The binder covers a patch of helix, strand and loop on an archease domain-containing protein from the unclassified Parcubacteria group. Acidic side chains dot this surface, alongside a lysine, a tyrosine and a few aliphatic residues.

Target sequence: MKQFELLPHTADIRLKVYGRDLKELFINAVKALAFLLKEEVDQKKTRAAQQTVSATSNDIPNLLVDFLSEILTRSEIHNIVYPEVEDMSIQPLRTTHSAEAILIGYPVEKFDRDVKAVTYHEVDIERNDEGMLETLLVFDI

The starting design is a 63-residue minibinder that meets the patch with two helices and a C-terminal tail.

Starting sequence: MTEEEKEELARRLLEAYRARGRLRRALRERGGSPELAEAMRALRRAMAILQSLARANGVEVPR

Structure prediction before any mutation:
Amino acid sequence: MKQFELLPHTADIRLKVYGRDLKELFINAVKALAFLLKEEVDQKKTRAAQQTVSATSNDIPNLLVDFLSEILTRSEIHNIVYPEVEDMSIQPLRTTHSAEAILIGYPVEKFDRDVKAVTYHEVDIERNDEGMLETLLVFDI
Amino acid sequence: MTEEEKEELARRLLEAYRARGRLRRALRERGGSPELAEAMRALRRAMAILQSLARANGVEVPR
């Protein structure tokens, strides 16, 4: 099943991300961010690192952006890409939503791309005709 | 958004990119710290908001 796909663009990177439910959508968004930062990780010379990441926000689309932004910040500070989710929870409440995950990361010497930000632009989580949740993600590079 | 507002948005976004460059140099020089992480988080949030507005209003930011 398709987890994400790169869309045509001129000035930034646009991805569409899918999931059967919200948890899977968030996991696939984490994988998409990792892919943008480092398409291939040399696992023969790297060791896994664990990182707990959490975010809260006033709605689910913003929560996704804020969650990915926390991961991106940690990736840039530590020079680690986090392509794997070991555990994930999302609590969609009436006024405040939270996400928390344990990520597995791999140190890198440099990233493939300088991802400057995850934007709120066009993030809109909807169920498509195939019953999958989907959204666009727009990255400032 | 007026043309004046679009120009101000572009200037602010460019300033944010320059500030990011300074923070990244500090990261290389000092390594990570709670203070540097918070500064990076705050700047990233500002860039996310500014870029969202730029895209919504057709503003392109030169670099």

Nothing here has been assayed, and every structure and effect on binding is a model's prediction. Each trial makes one edit to the working design, meaning the best design so far.

## Trial 1: S52K

Carrying S52K, the binder is predicted to bind far worse than the starting design. Ser52, on its second helix, rests against the target's Tyr120 and hydrogen-bonds to that residue's backbone. With lysine, no reliable binding arrangement emerges, perhaps because so close an approach needs a short side chain.

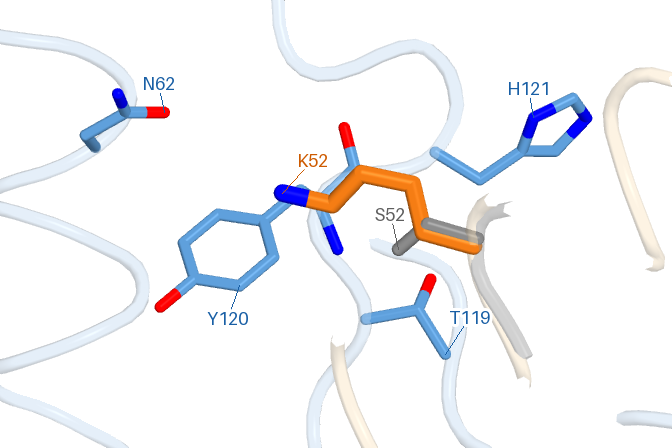
S52K overlaid on the earlier pose, with the old side chain gray, the new one orange, and target residues including Tyr120 and His121 blue. Here and below, any dashes link polar atoms that lie close in one sampled model; the description keeps to bonds found in a majority of the models.

## Trial 2: A48K

When A48K is introduced, the modelled complex is much weaker. The binder's Ala48 lies one turn earlier, against the same target Tyr120. The lysine variant cannot be placed with confidence, suggesting that a long, charged side chain fits poorly here.

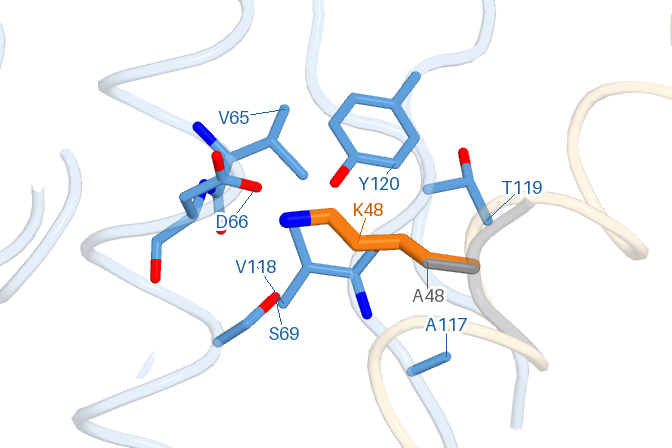
A48K overlaid on the earlier pose, near target Asp66, Ser69 and Tyr120.

## Trial 3: Y17H

After Y17H, the binder is expected to bind more loosely. Tyr17, on its first helix, lies against target Lys116 and Asp140 and hydrogen-bonds to the latter. Histidine leaves the pose uncertain, and may be too short to do both jobs.

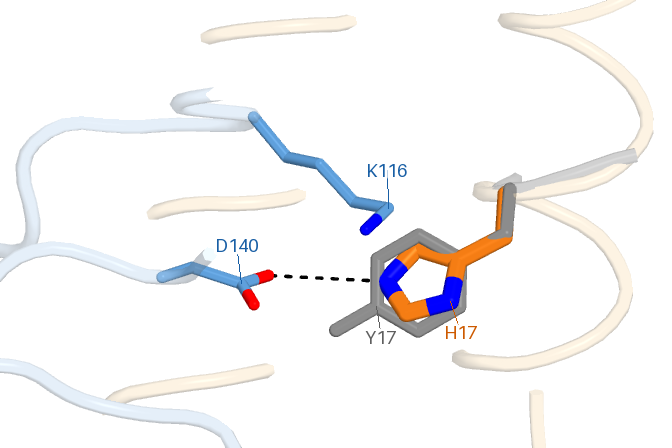
Y17H beside target Lys116 and Asp140.

## Trial 4: Q51V

Q51V makes for a far better predicted binder. On the second helix, Gln51 touches target Asp140, while valine reaches Thr119 as well. A compact, nonpolar side chain plausibly sits more snugly on these strands, though other contacts shift too, including a new salt bridge from binder Arg55 to target Asp140. Q51V joins the working design.

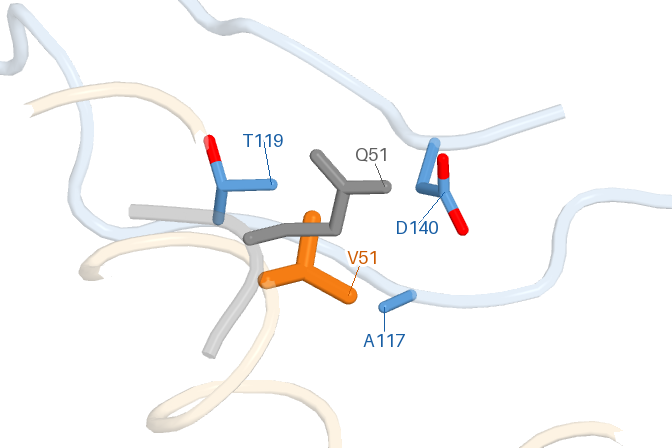
Q51V with target Ala117, Thr119 and Asp140.

## Trial 5: R24H

With R24H, predicted binding falls far below that of the working design. Arg24, on the binder's first helix, forms a salt bridge with target Asp114. Histidine, shorter and mostly uncharged, probably cannot replace it, and the variant finds no dependable pose.

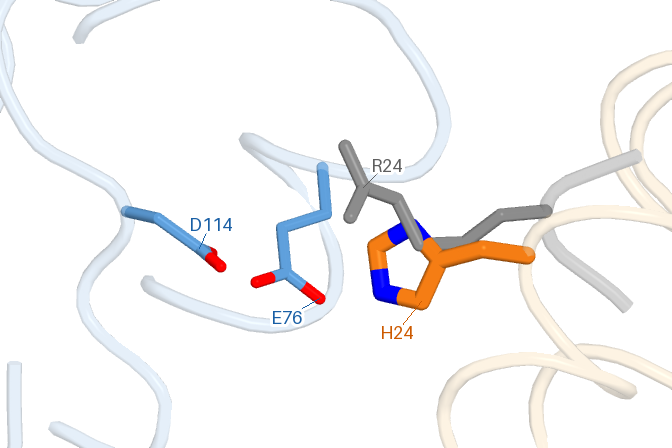
R24H near target Glu76 and Asp114.

## Trial 6: R24L

When R24L is introduced, the computed complex is much weaker. Leucine leans on target Glu76, but the bridge to Asp114 is gone, as is the one between binder Arg55 and target Asp140. Both replacements suggest that this acidic corner needs a positive partner.

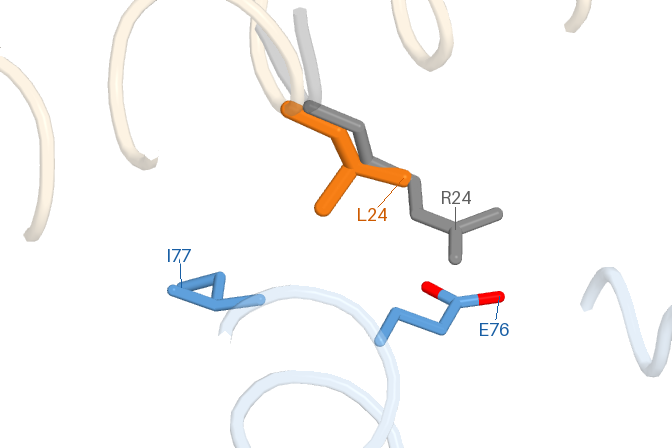
R24L near target Glu76 and Ile77, with the old binder overlaid on the new pose.

## Trial 7: R63L

After R63L, the model expects looser binding. The binder's terminal Arg63 pairs with target Asp140, hydrogen-bonds to the Ile141 backbone and lies along Lys116. Leucine only grazes that lysine, so the missing polar contacts are the likely cost.

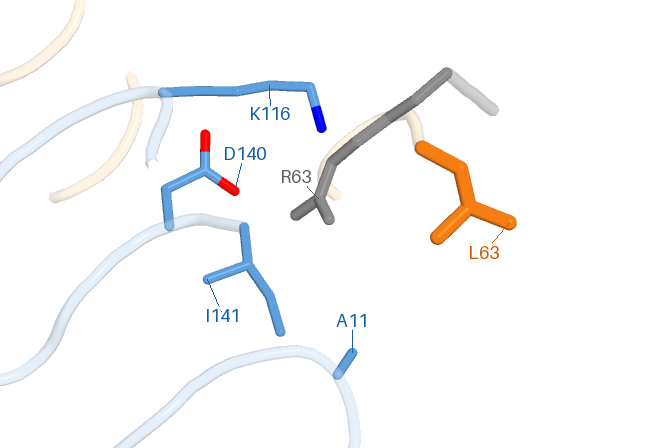
R63L with target Lys116, Asp140 and Ile141.

## Trial 8: R55M

R55M yields a better predicted binder. Arg55, on the second helix, touches target Asp12 and His121 and forms salt bridges with Asp12 and Asp140. Methionine gives up both bridges but keeps the packing and extends it to target Thr119 and Val138. Fit seems to matter more than charge here, and R55M is carried forward.

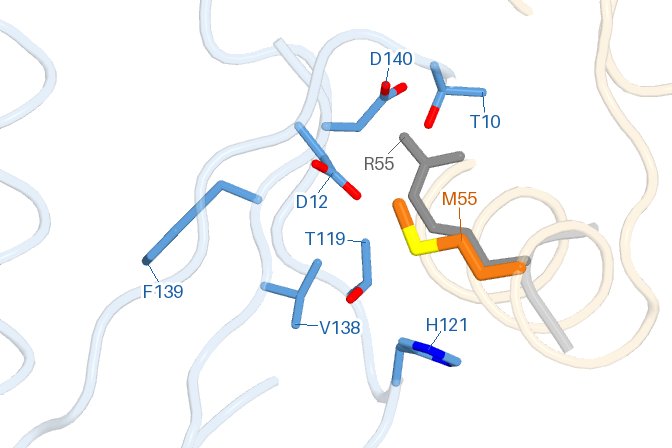
R55M among target Asp12, Thr119, His121 and Val138.

## Trial 9: A48Q

Carrying A48Q, the binder is predicted to bind much like the working design. Glutamine keeps alanine's contact with target Tyr120 and adds hydrogen bonds to Asp66, Ser69 and Tyr120. These may merely offset the cost of burying a polar group and the loss of contacts elsewhere. Alanine stays.

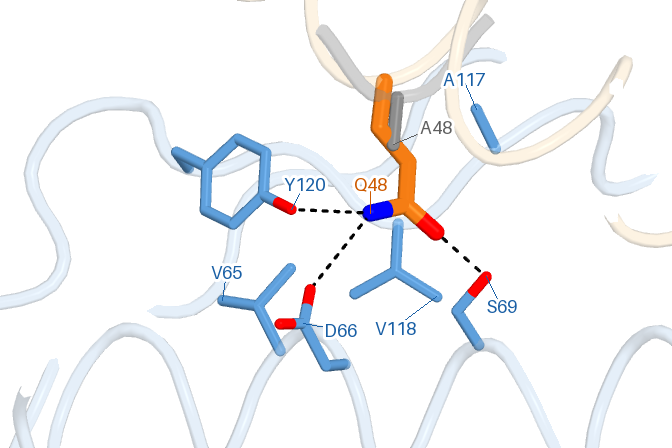
A48Q with target Asp66, Ser69 and Tyr120.

## Trial 10: R63F

When R63F is introduced, the modelled complex is weaker. Phenylalanine makes no lasting contact, whereas arginine ties the tail to target Asp140 and Ile141. As with leucine, nonpolar bulk appears a poor substitute for charge and hydrogen bonding.

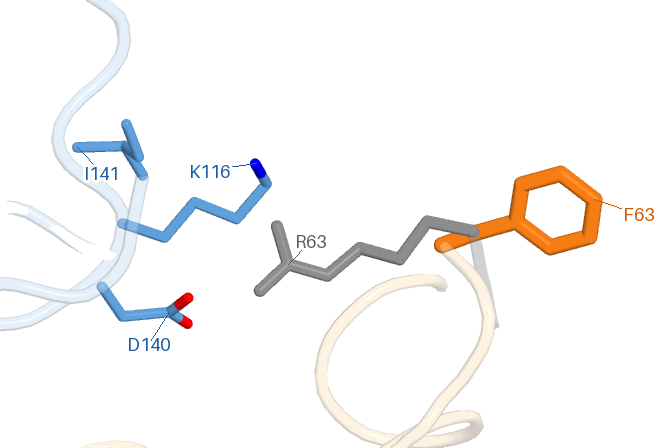
R63F near target Lys116, Asp140 and Ile141.

## Trial 11: A56I

After A56I, binding is predicted to loosen. At this second-helix position, alanine and isoleucine both just brush target His121, which explains little. The effect may be indirect, since binder Met40 loses touch with target Ile77 and binder Arg45 loses its salt bridge to target Glu70.

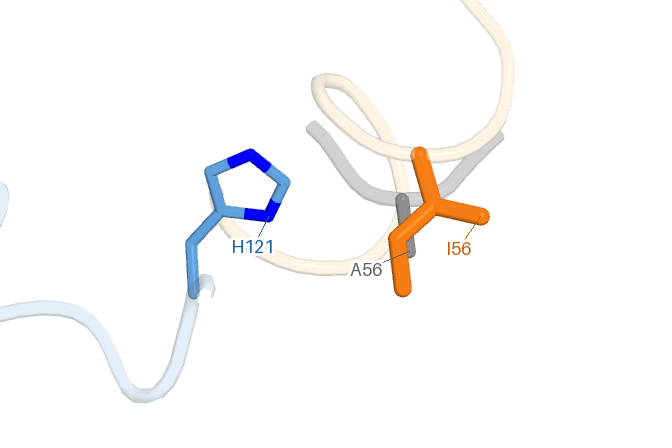
A56I beside target His121.

## Trial 12: I49E

I49E gives a far worse predicted binder. Ile49, on the second helix, only skims target Tyr120, while glutamate packs against it, so the contacts offer no clear explanation. One possibility is that added negative charge is unwelcome near this acidic surface.

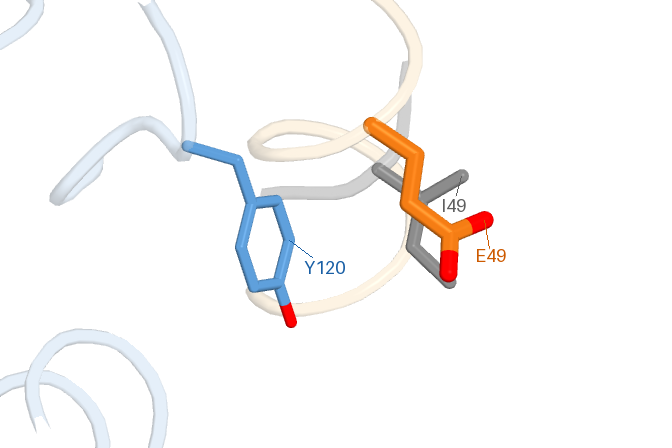
I49E beside target Tyr120.

## Trial 13: E60V

With E60V, the binder is expected to bind about as well as the working design. Glu60, in its tail, rests on target His9, which valine hardly reaches. That contact seems to contribute little, and the edit is not kept.

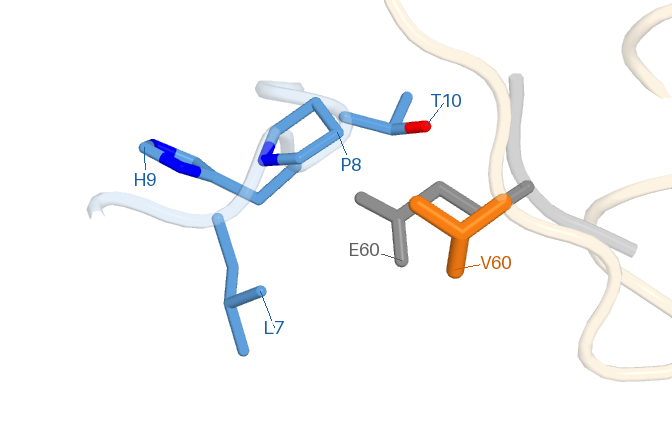
E60V near target Pro8, His9 and Thr10.

## Trial 14: A46T

When A46T is introduced, the computed complex is tighter. Neither alanine nor threonine at this second-helix position consistently touches the target, and the contacts do not explain the gain. The bridge from binder Arg45 to target Glu70 disappears, but it also does so after neutral and harmful edits. A46T enters the working design.

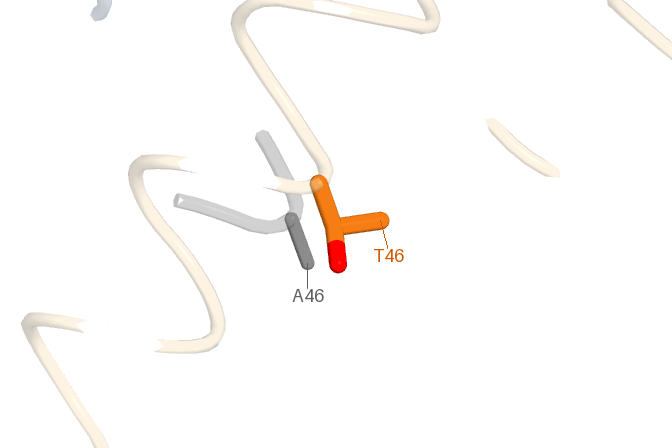
A46T, with no target residue close enough to draw.

## Trial 15: A48Q

After A48Q, now alongside binder Thr46, the model predicts looser binding. Glutamine again touches target Tyr120 and hydrogen-bonds to it and Ser69, but the bond to Asp66 is absent. With one partner fewer, it may no longer repay the cost of replacing alanine.

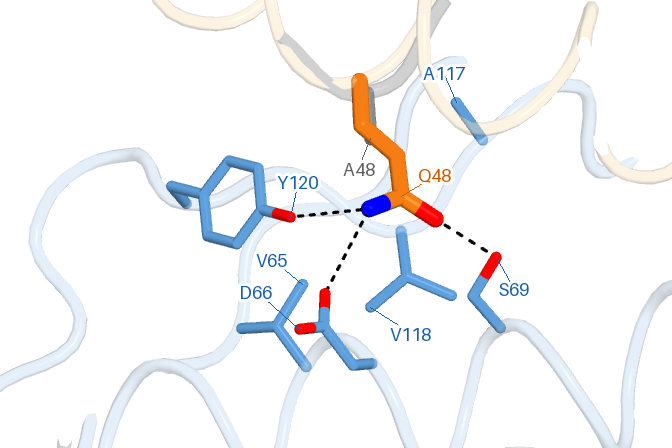
A48Q in the Thr46 binder, near target Asp66, Ser69 and Tyr120.

## Trial 16: R63F

R63F, on the updated working design, makes a worse predicted binder. Arginine here engages target Thr10 as well as Asp140 and Ile141. Phenylalanine instead settles against target His9 with a backbone-to-backbone hydrogen bond, apparently too little to compensate.

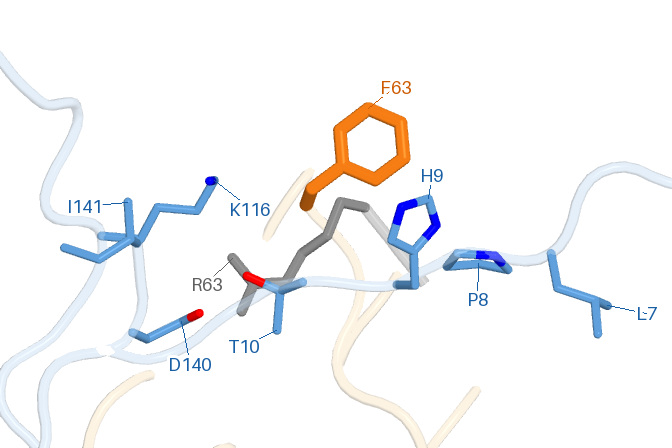
R63F with target His9, Thr10, Asp140 and Ile141.

## Trial 17: A48F

Carrying A48F, the binder is predicted to bind far worse than the working design. Alanine tucks against target Tyr120, whereas phenylalanine gives no trustworthy pose. Taken with lysine and glutamine, this suggests a tight space where extra bulk is tolerated only if hydrogen bonds pay for it.

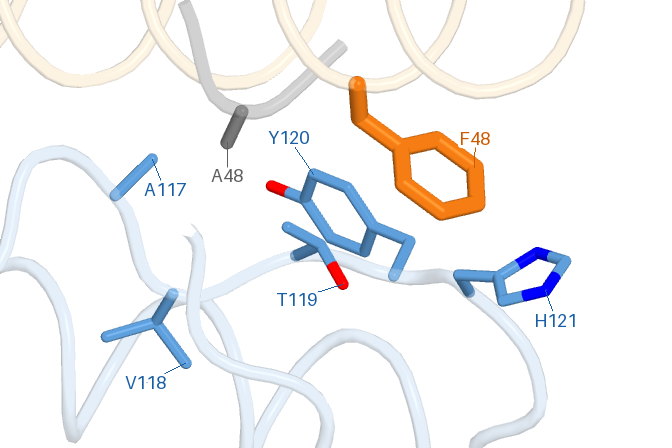
A48F near target Val118, Thr119 and Tyr120.

## What this target wants

The best design overall carries A46T, Q51V and R55M. It is predicted to bind far better than the starting design, with a confidently modelled interface.

Final sequence: MTEEEKEELARRLLEAYRARGRLRRALRERGGSPELAEAMRALRRTMAILVSLAMANGVEVPR

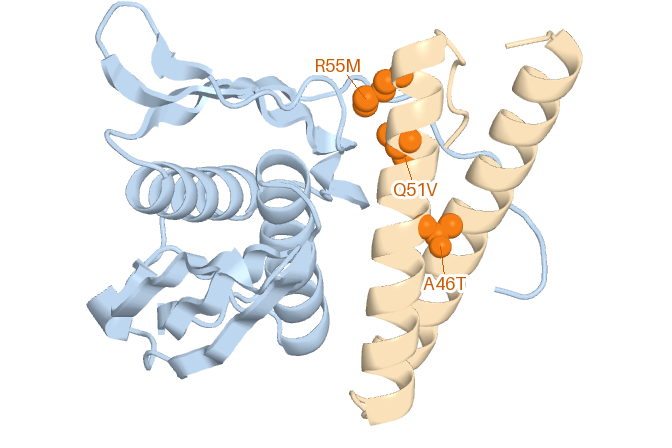
The final complex, with the target pale blue, the binder pale orange, and the side chains changed by A46T, Q51V and R55M as orange spheres.

Along the binder's second helix, the predictions favor small side chains, Ala48 and Ser52, against target Tyr120, and nonpolar ones, Val51 and Met55, over target Thr119 and its neighbours. They also favor binder Thr46, for reasons the contacts leave open.

Around that core, they favor long side chains that can bond to the target's acids: binder Arg24 for target Asp114, and binder Tyr17 and Arg63 for target Asp140. The binder's Arg20, Arg41 and Arg44 form modelled salt bridges too, though no trial tests them.

The predictions argue against enlarging binder positions 48, 52 and 56, putting glutamate at 49, shortening Tyr17 to histidine, or removing the positive charge at 24 or 63. They also favor judging each salt bridge in its setting, since a nonpolar replacement for arginine helps at 55 and hurts at 24 and 63.